# A nanobody against a MarR family regulator

The target was a MarR family DNA-binding transcriptional regulator from *Anaerovirgula multivorans*, or possibly one domain of it.

Target sequence: MNLPKKPIRNLRLYIVVKAFYPCSIISFTPKTGIITGKYLKFKKIFKISIDTSLISNYNENMKTNTIISLISTIRERAHKFIMREMKERNIKGLVTSHGDILVALFKEQVLTMKDIANRIEKDKSTVTALVDKLIDIGYIKKEKDPSDNRVILVMLTEEGKKLQSNFEEISNALLSTVYKGFSEGEKEILIKSLNKIKENF

Starting nanobody (VHH): QVQLVESGGGLVQPGRSLRLSCAASGYPYGFNYMAWYRQAPGKQRELVASILGSGRINYADSVKGRFTISRDNGKNTVYLQMNSLKPEDTAVYYCNVALNEYWGQGTQVTVSS

Backbone model:
Amino acid sequence: MNLPKKPIRNLRLYIVVKAFYPCSIISFTPKTGIITGKYLKFKKIFKISIDTSLISNYNENMKTNTIISLISTIRERAHKFIMREMKERNIKGLVTSHGDILVALFKEQVLTMKDIANRIEKDKSTVTALVDKLIDIGYIKKEKDPSDNRVILVMLTEEGKKLQSNFEEISNALLSTVYKGFSEGEKEILIKSLNKIKENF
Amino acid sequence: QVQLVESGGGLVQPGRSLRLSCAASGYPYGFNYMAWYRQAPGKQRELVASILGSGRINYADSVKGRFTISRDNGKNTVYLQMNSLKPEDTAVYYCNVALNEYWGQGTQVTVSS
């Protein structure tokens, strides 16, 4: 299947044109609404014109349909950003979920294992593995609740506390990147909209 | 700089009540774990009560039903309401936040007739 010389920016339109005009090369000019193609067998060129208002409505629906893909891309780029920032500060051998635990502890100082699971939205076995890694590295420790042996409290070690400025710098750099070009009002609207989406699930 | 200011101690007769307060400052997020410990003369420091931001509470067996721990998150303050005080409650009471990390200077509670 030959790709068009000039890429069609609307995949649905490309599929429709390809079905009606089975040719090897299709080009679409959005400003004029002109589609051109070349039949391989006859070396002929055709042109058709379509209503550009129809293309505009189609494209607007496609933009709103990309919401999940957009969120996924943002998450991936934020993850890579955080990992790069940690590497530059010689914070090695950790994934972003370890960082989430550390940030929660910088904020709240002492958490139960259940508190950690709730904060990072992971199941108990995943939290156990993440906590065990952070203990092995020496950034956190467990202690039993003095009044209830069944409750395990998690907190930072002295070495773990030394990371706080690094993670604050990473967090500030991430947020500065995320909000570049946003007004305070735009930030508030964005957060409200994202929370509304979250509550629909 | 974390600072803990305790108040409310004193001398009282058996069966009476006292309310201890501890205001914590110098940390931008407040504290999740807050607790009261006490140390009687010649004894080791012991936990009296603890409270988490979630509302989870633990009491020493010796004070259950008589003492109530509570907190005001807006003021970053923890309280200990001590009812039906006994001579064996006589001790220096210490505010603790972040599980043994930060301690107040202590406030004396003396229960005697």

Residues are numbered sequentially along each chain, not by an antibody scheme. The site centered on two target loops, one carrying Gln109 and Val110, the other Pro146 and Ser147. The binder's CDR1 lay along the first loop and the adjoining helix residues Phe106 and Lys107, while CDR2 and framework Leu47 approached the second. CDR3 reached the target's Gln109, strand residues Leu153 and Met155, and helix residue Lys161.

All structures were computed, and each change's effect was inferred from a predicted interface rather than measured. Each trial was built on and compared with the baseline, the best design up to that point.

## CDR1 and the target's Gln109 loop

Trial 1 combined Y33T in CDR1 with S50T and Y59F in CDR2. Predicted affinity was much lower, and the starting design remained the baseline. The binder's Tyr33 had rested against the target's Val110, whereas Ser50 only grazed the target's Ser147 and Tyr59 had no consistent partner. The variant could not be placed reliably. A short threonine may fail to cover Val110 as a ring does, but the three changes were not separated.

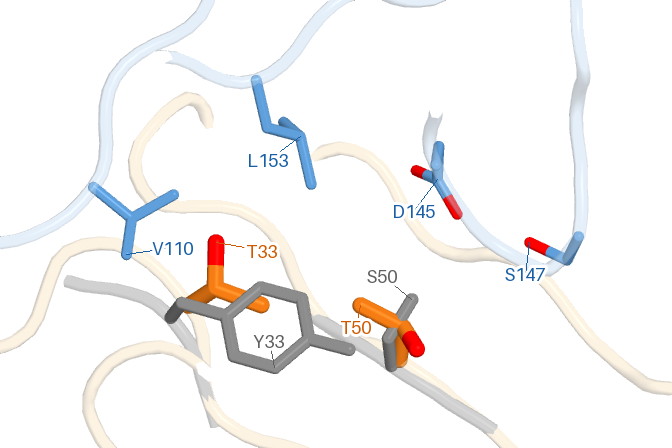
Y33T and S50T laid onto the earlier pose near target Val110, Asp145, Ser147 and Leu153, with old side chains gray, new ones orange and target residues blue. Only one of the repeated predictions is pictured each time, with dashes for its possible hydrogen bonds; a bond that most other predictions lack is treated as absent in the text.

Trial 2 made Y29R in CDR1, which left predicted affinity about the same and was not kept. Like the tyrosine, arginine lay against the target's Lys107, although it brought two positive charges close together. The binder's Tyr27 also lost its hydrogen bond to the target's Gln109. Arginine's long chain and flat end may replace enough of the ring's surface to offset these costs.

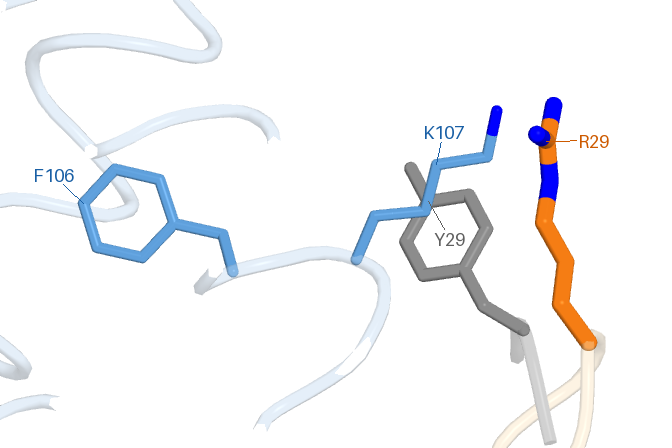
Y29R beside target Phe106 and Lys107.

Trial 3 tested Y29I. Predicted affinity fell far below the baseline's, and the change was dropped. With no dependable pose, isoleucine's contacts were unknown. It is shorter than tyrosine or arginine and branches near the backbone, so it may have been unable to lie along the target's Lys107.

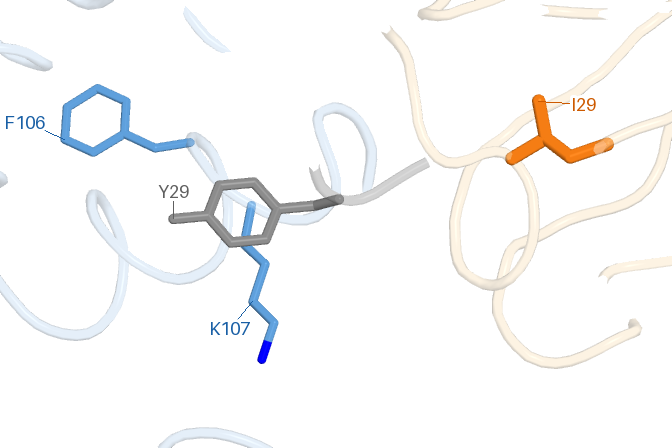
Y29I laid onto the earlier pose beside target Phe106 and Lys107.

Trial 4 introduced G30P in CDR1, and predicted affinity was much higher. The glycine had only brushed the target's Lys107; with proline, the backbone here formed a hydrogen bond to the target's Gln109, while the binder's Tyr27 lost its own. That exchange alone hardly explains so large a gain. Proline restricts backbone motion and may have held CDR1 in a suitable shape. G30P entered the baseline.

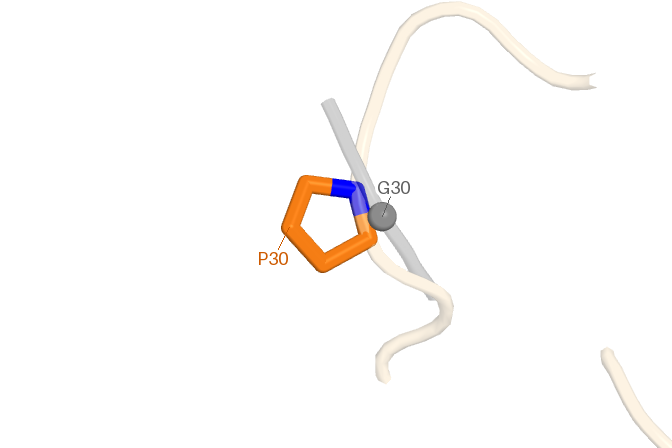
G30P, with no target residue close enough to be drawn.

## CDR3 and CDR1 around the target's Gln109

Trial 5 made A98M in CDR3. Predicted affinity was lower, so the baseline stood. Methionine touched the target's Gln109 as alanine had, but the binder's Phe31 lost its contact with that residue. In this setting, the larger side chain may have displaced a neighbor without finding a new partner.

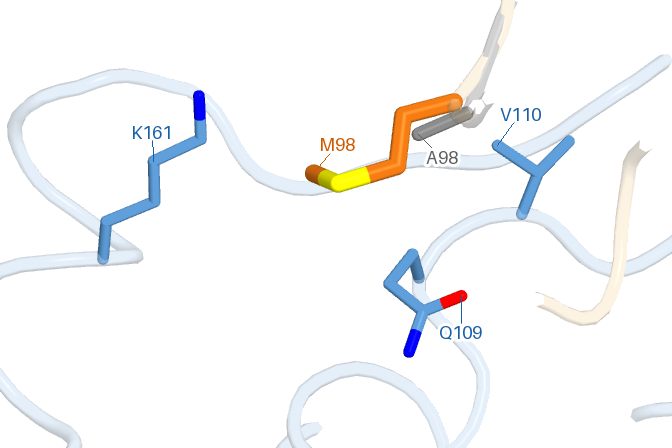
A98M near target Gln109, Val110 and Lys161.

Trial 6 changed three CDR1 tyrosines through Y27F, Y29F and Y33D. The result was a much lower predicted affinity, and none was kept. The binder's Tyr27 had hydrogen-bonded to the backbone of the target's Phe106 and leaned on Gln109. Tyr29 had met the target's Lys107, and Tyr33 its Val110 and Leu153. No reliable pose emerged. Phenylalanine lacks tyrosine's hydroxyl, and aspartate suits a nonpolar patch poorly, so any of the three could have contributed.

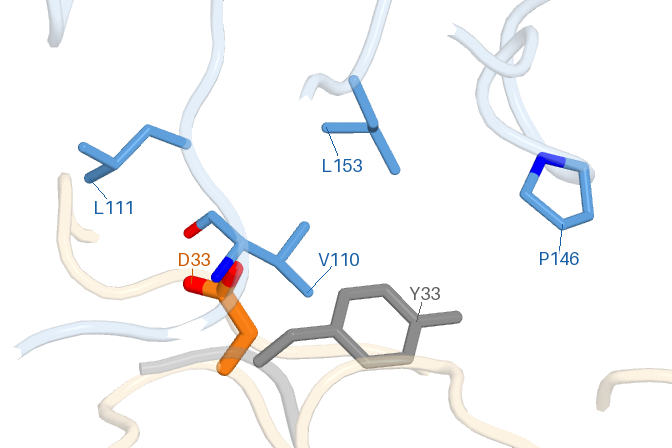
Y33D laid onto the earlier pose near target Val110, Leu111, Pro146 and Leu153.

Trial 7, F31I in CDR1, gave a far lower predicted affinity and was discarded. The phenylalanine had lain against the target's Gln109, and the isoleucine variant had no trustworthy placement. The ring may have supported CDR1's shape as well as touching the target, a role that a smaller, branched side chain could fill poorly.

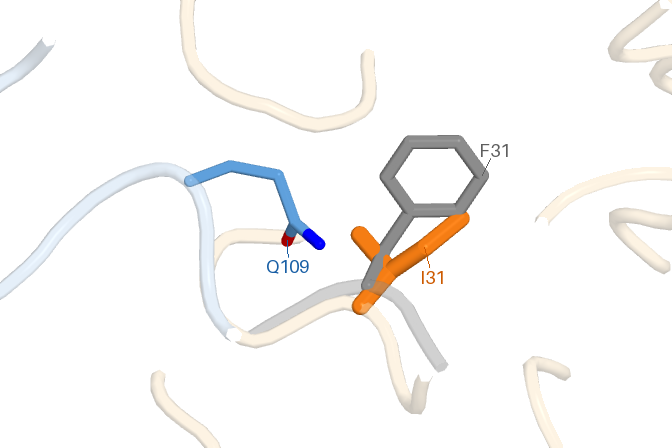
F31I beside target Gln109.

## CDR2, the target's Ser147 loop and the edges of the site

Trial 8 brought together P28S in CDR1, S50Q in CDR2 and A98M in CDR3. Predicted affinity was higher, and all three joined the baseline. Where proline had no regular partner, the binder's Ser28 hydrogen-bonded to Gln164 in a target helix. Its Gln50, longer than the serine that had grazed the target's Ser147, hydrogen-bonded to both Asp145 and Ser147. Met98 kept alanine's contact with the target's Gln109.

Elsewhere, the binder's Asn32 gained a hydrogen bond to the Gln109 backbone, and its Glu101 gained a salt bridge with the target's Lys141 and contact with Met155. The binder's Phe31 again lost its hold on Gln109, and its Arg56 lost salt bridges to the target's Asp145 and Asp148. Since A98M alone had lowered predicted affinity, the other changes may have outweighed it or altered its fit.

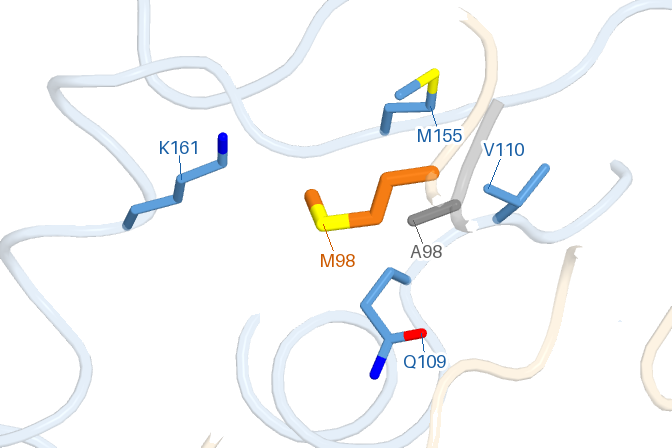
A98M near target Gln109, Val110, Met155 and Lys161.

Trial 9 placed G55D in CDR2. Predicted affinity rose, and this variant became the baseline. Neither glycine nor aspartate held a lasting contact with the target. However, the binder's Leu52 now met the target's Val110, and its Arg56 formed a salt bridge with the target's Asp115. The benefit was probably indirect, through a repositioning of CDR2.

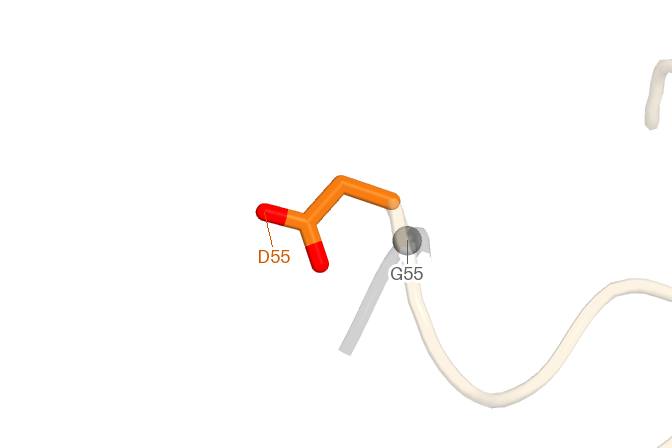
G55D, with no target residue near enough to be shown.

Trial 10 restored three starting residues with P30G, Q50S and M98A. Predicted affinity was lower, and the reversions were not adopted. Gly30 kept the backbone hydrogen bond to the target's Gln109, so that bond did not require proline. Ser50 lost glutamine's hydrogen bonds to the target's Asp145 and Ser147, and Ala98 only skimmed Gln109 and Val110. The binder's Phe31 regained Gln109, but its Ser28 and Glu101 lost the target's Gln164 and Met155, respectively. Lost hydrogen bonds and a looser CDR1 were both plausible causes.

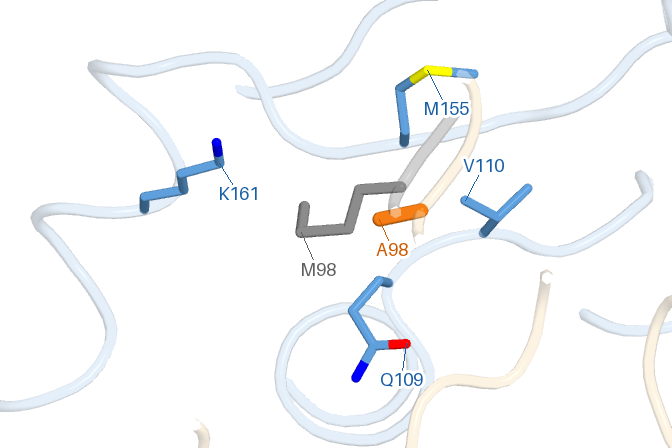
M98A near target Gln109, Val110, Met155 and Lys161.

## The target's helices and strands

Trial 11 made Y29L, for which predicted affinity was much lower; tyrosine stayed. In this baseline, Tyr29 lay against both Phe106 and Lys107 of the target, while leucine reached only Lys107. The binder also lost the hydrogen bonds from Ser28 to the target's Gln164 and from Asn32 to the Gln109 backbone. Together with the isoleucine and arginine results, this suggested that reach and a flat surface mattered more than hydrophobicity alone.

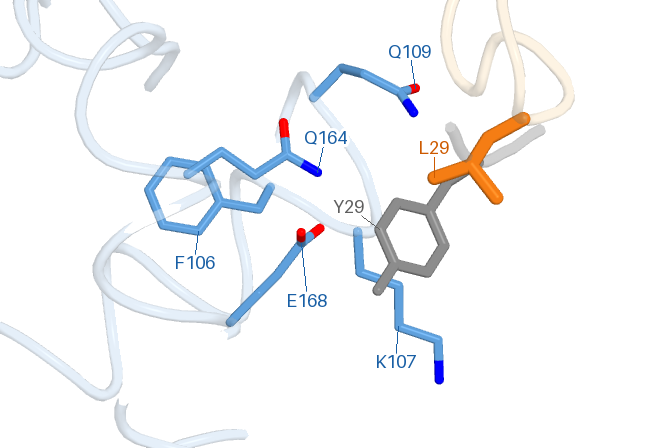
Y29L among target Phe106, Lys107, Gln109, Gln164 and Glu168.

Trial 12 tested E101I in CDR3. It lowered predicted affinity and was set aside. The glutamate had formed salt bridges with the target's Lys141 and Lys161 and touched Met155, despite lying near the like-charged Glu158. Isoleucine made no persistent contact, and the same Ser28 and Asn32 hydrogen bonds disappeared from the binder. Attraction to the lysines apparently outweighed repulsion from Glu158.

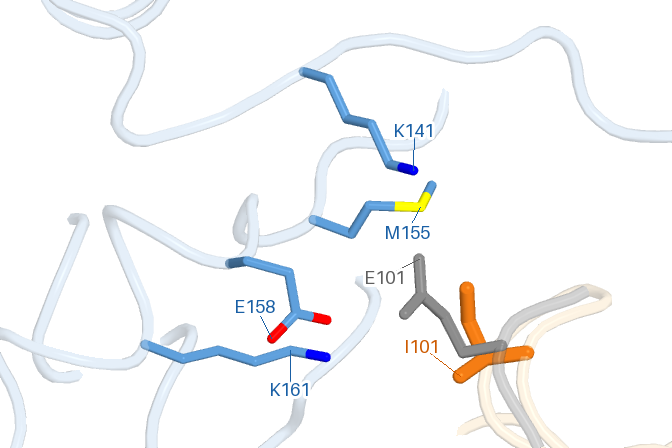
E101I near target Lys141, Met155, Glu158 and Lys161.

Trial 13 combined F31L and Y33D in CDR1 with L99I in CDR3. Predicted affinity dropped sharply, leaving the baseline unchanged. The binder's Phe31 had only lightly touched the target's Gln109, but Tyr33 had covered Val110, and Leu99 had nestled among the target's Glu143, Pro146, Leu153 and Met155. The variant's position was too uncertain to give contacts. Shifting leucine's branch could have spoiled a close fit, though the loss of either ring might also explain the result.

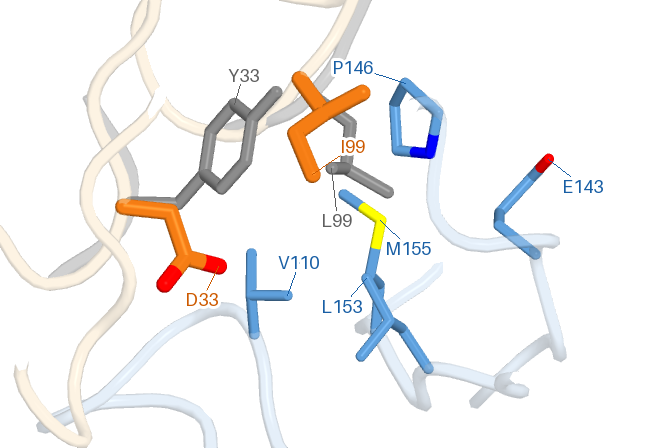
L99I and Y33D laid onto the earlier pose near target Val110, Glu143, Pro146, Leu153 and Met155.

## CDR1 from the target's Phe106 to its Gln164

Trial 14 joined Y29K and N32I in CDR1 with L52I in CDR2. Predicted affinity was far lower, and the set was rejected. Lys29 traded tyrosine's contacts with the target's Phe106 and Lys107 for a hydrogen bond to the Phe106 backbone. Ile32 touched the target's Glu108 and Gln109 and kept its own backbone hydrogen bond to Gln109. Lacking an amide side chain, however, it lost asparagine's bonds to the backbone of Gln109 and Val110. Ile52 no longer reached Val110.

The binder's Asn100 gained a hydrogen bond to the target's Glu143, but its Tyr27, Ser28 and Glu101 lost Gln109, Gln164 and Met155, respectively. The losses were too widespread to assign to one change.

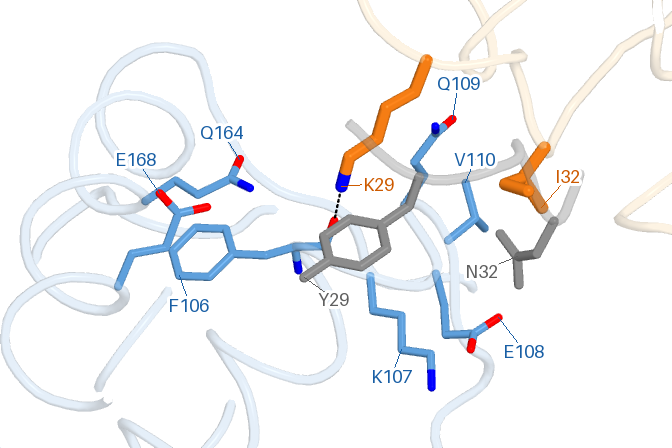
N32I and Y29K along target Phe106 to Val110, with Gln164 and Glu168.

Trial 15 made S28T, Y29F and Q50S. These gave a much lower predicted affinity and were not carried forward. Thr28 merely brushed the target's Gln164 and Glu168, without serine's hydrogen bond, and Ser50 again lacked the bonds to Asp145 and Ser147. The binder's Glu101 also lost the target's Met155. Phe29 preserved the contacts with Phe106 and Lys107, which pointed toward the other changes, though a role for tyrosine's hydroxyl could not be excluded.

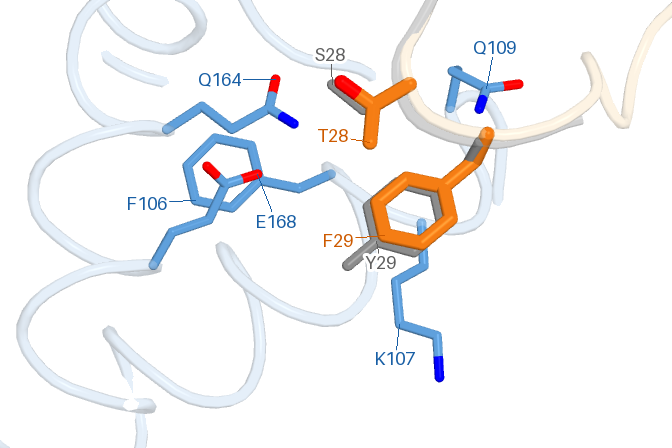
Y29F and S28T near target Phe106, Lys107, Gln109, Gln164 and Glu168.

Trial 16 tried Y27L in CDR1. Predicted affinity was much lower, and tyrosine was retained. The ring had rested on the target's Gln109, whereas leucine found no stable partner. The binder's Ser28 also lost the target's Gln164, and its Tyr29 lost Phe106 and Lys107. Tyr27 therefore seemed to position this whole stretch of CDR1.

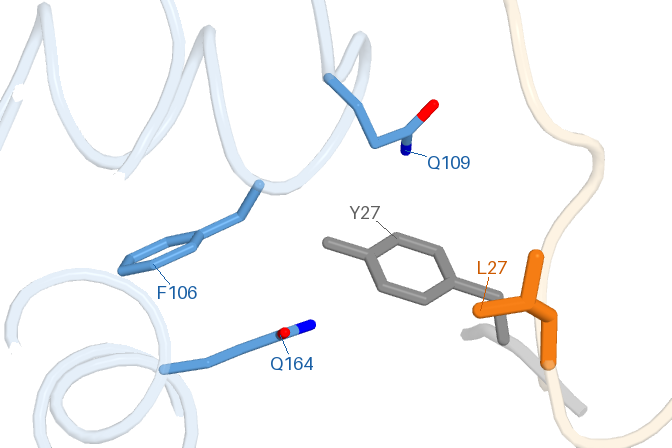
Y27L near target Phe106, Gln109 and Gln164.

## The whole interface

The best design came from trial 9 and carried P28S, G30P, S50Q, G55D and A98M. Its predicted affinity was much higher than the starting design's, and its interface was modelled with confidence.

Final sequence: QVQLVESGGGLVQPGRSLRLSCAASGYSYPFNYMAWYRQAPGKQRELVAQILGSDRINYADSVKGRFTISRDNGKNTVYLQMNSLKPEDTAVYYCNVMLNEYWGQGTQVTVSS

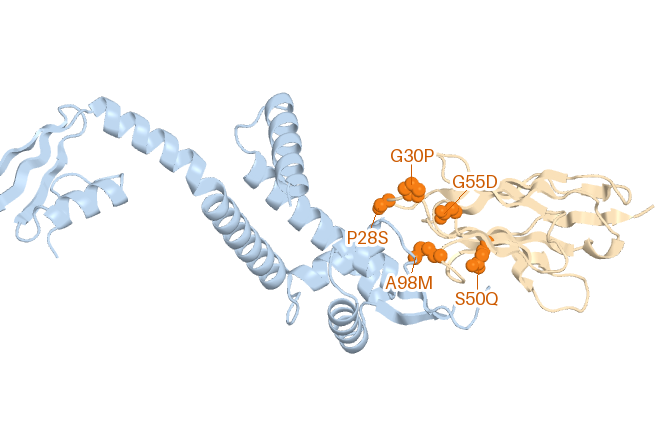
The final complex, with the target pale blue, the binder pale orange and side chains that differ from the start as orange spheres.

Along the target's Phe106 to Val110, the predictions favored a binder with tyrosines at 27 and 29, proline at 30 and phenylalanine at 31. Arginine was tolerated at 29 in the starting design, but branched aliphatic replacements at 27, 29 or 31 were strongly disfavored. G55D helped CDR2, apparently indirectly, and Glu101 suited the target's Lys141 and Lys161 better than a nonpolar residue did.

Other preferences rested on combined changes and were less certain. The favored designs used Ser28, Asn32 and Gln50 to hydrogen-bond with the target's Gln164, the backbone of its Gln109 loop, and its Asp145 and Ser147, respectively. Their Tyr33 and Leu52 covered the target's Val110, and Leu99 fitted against Pro146, Leu153 and Met155. The predictions argued against a small polar or acidic residue at binder position 33, and against adding Met98 on its own.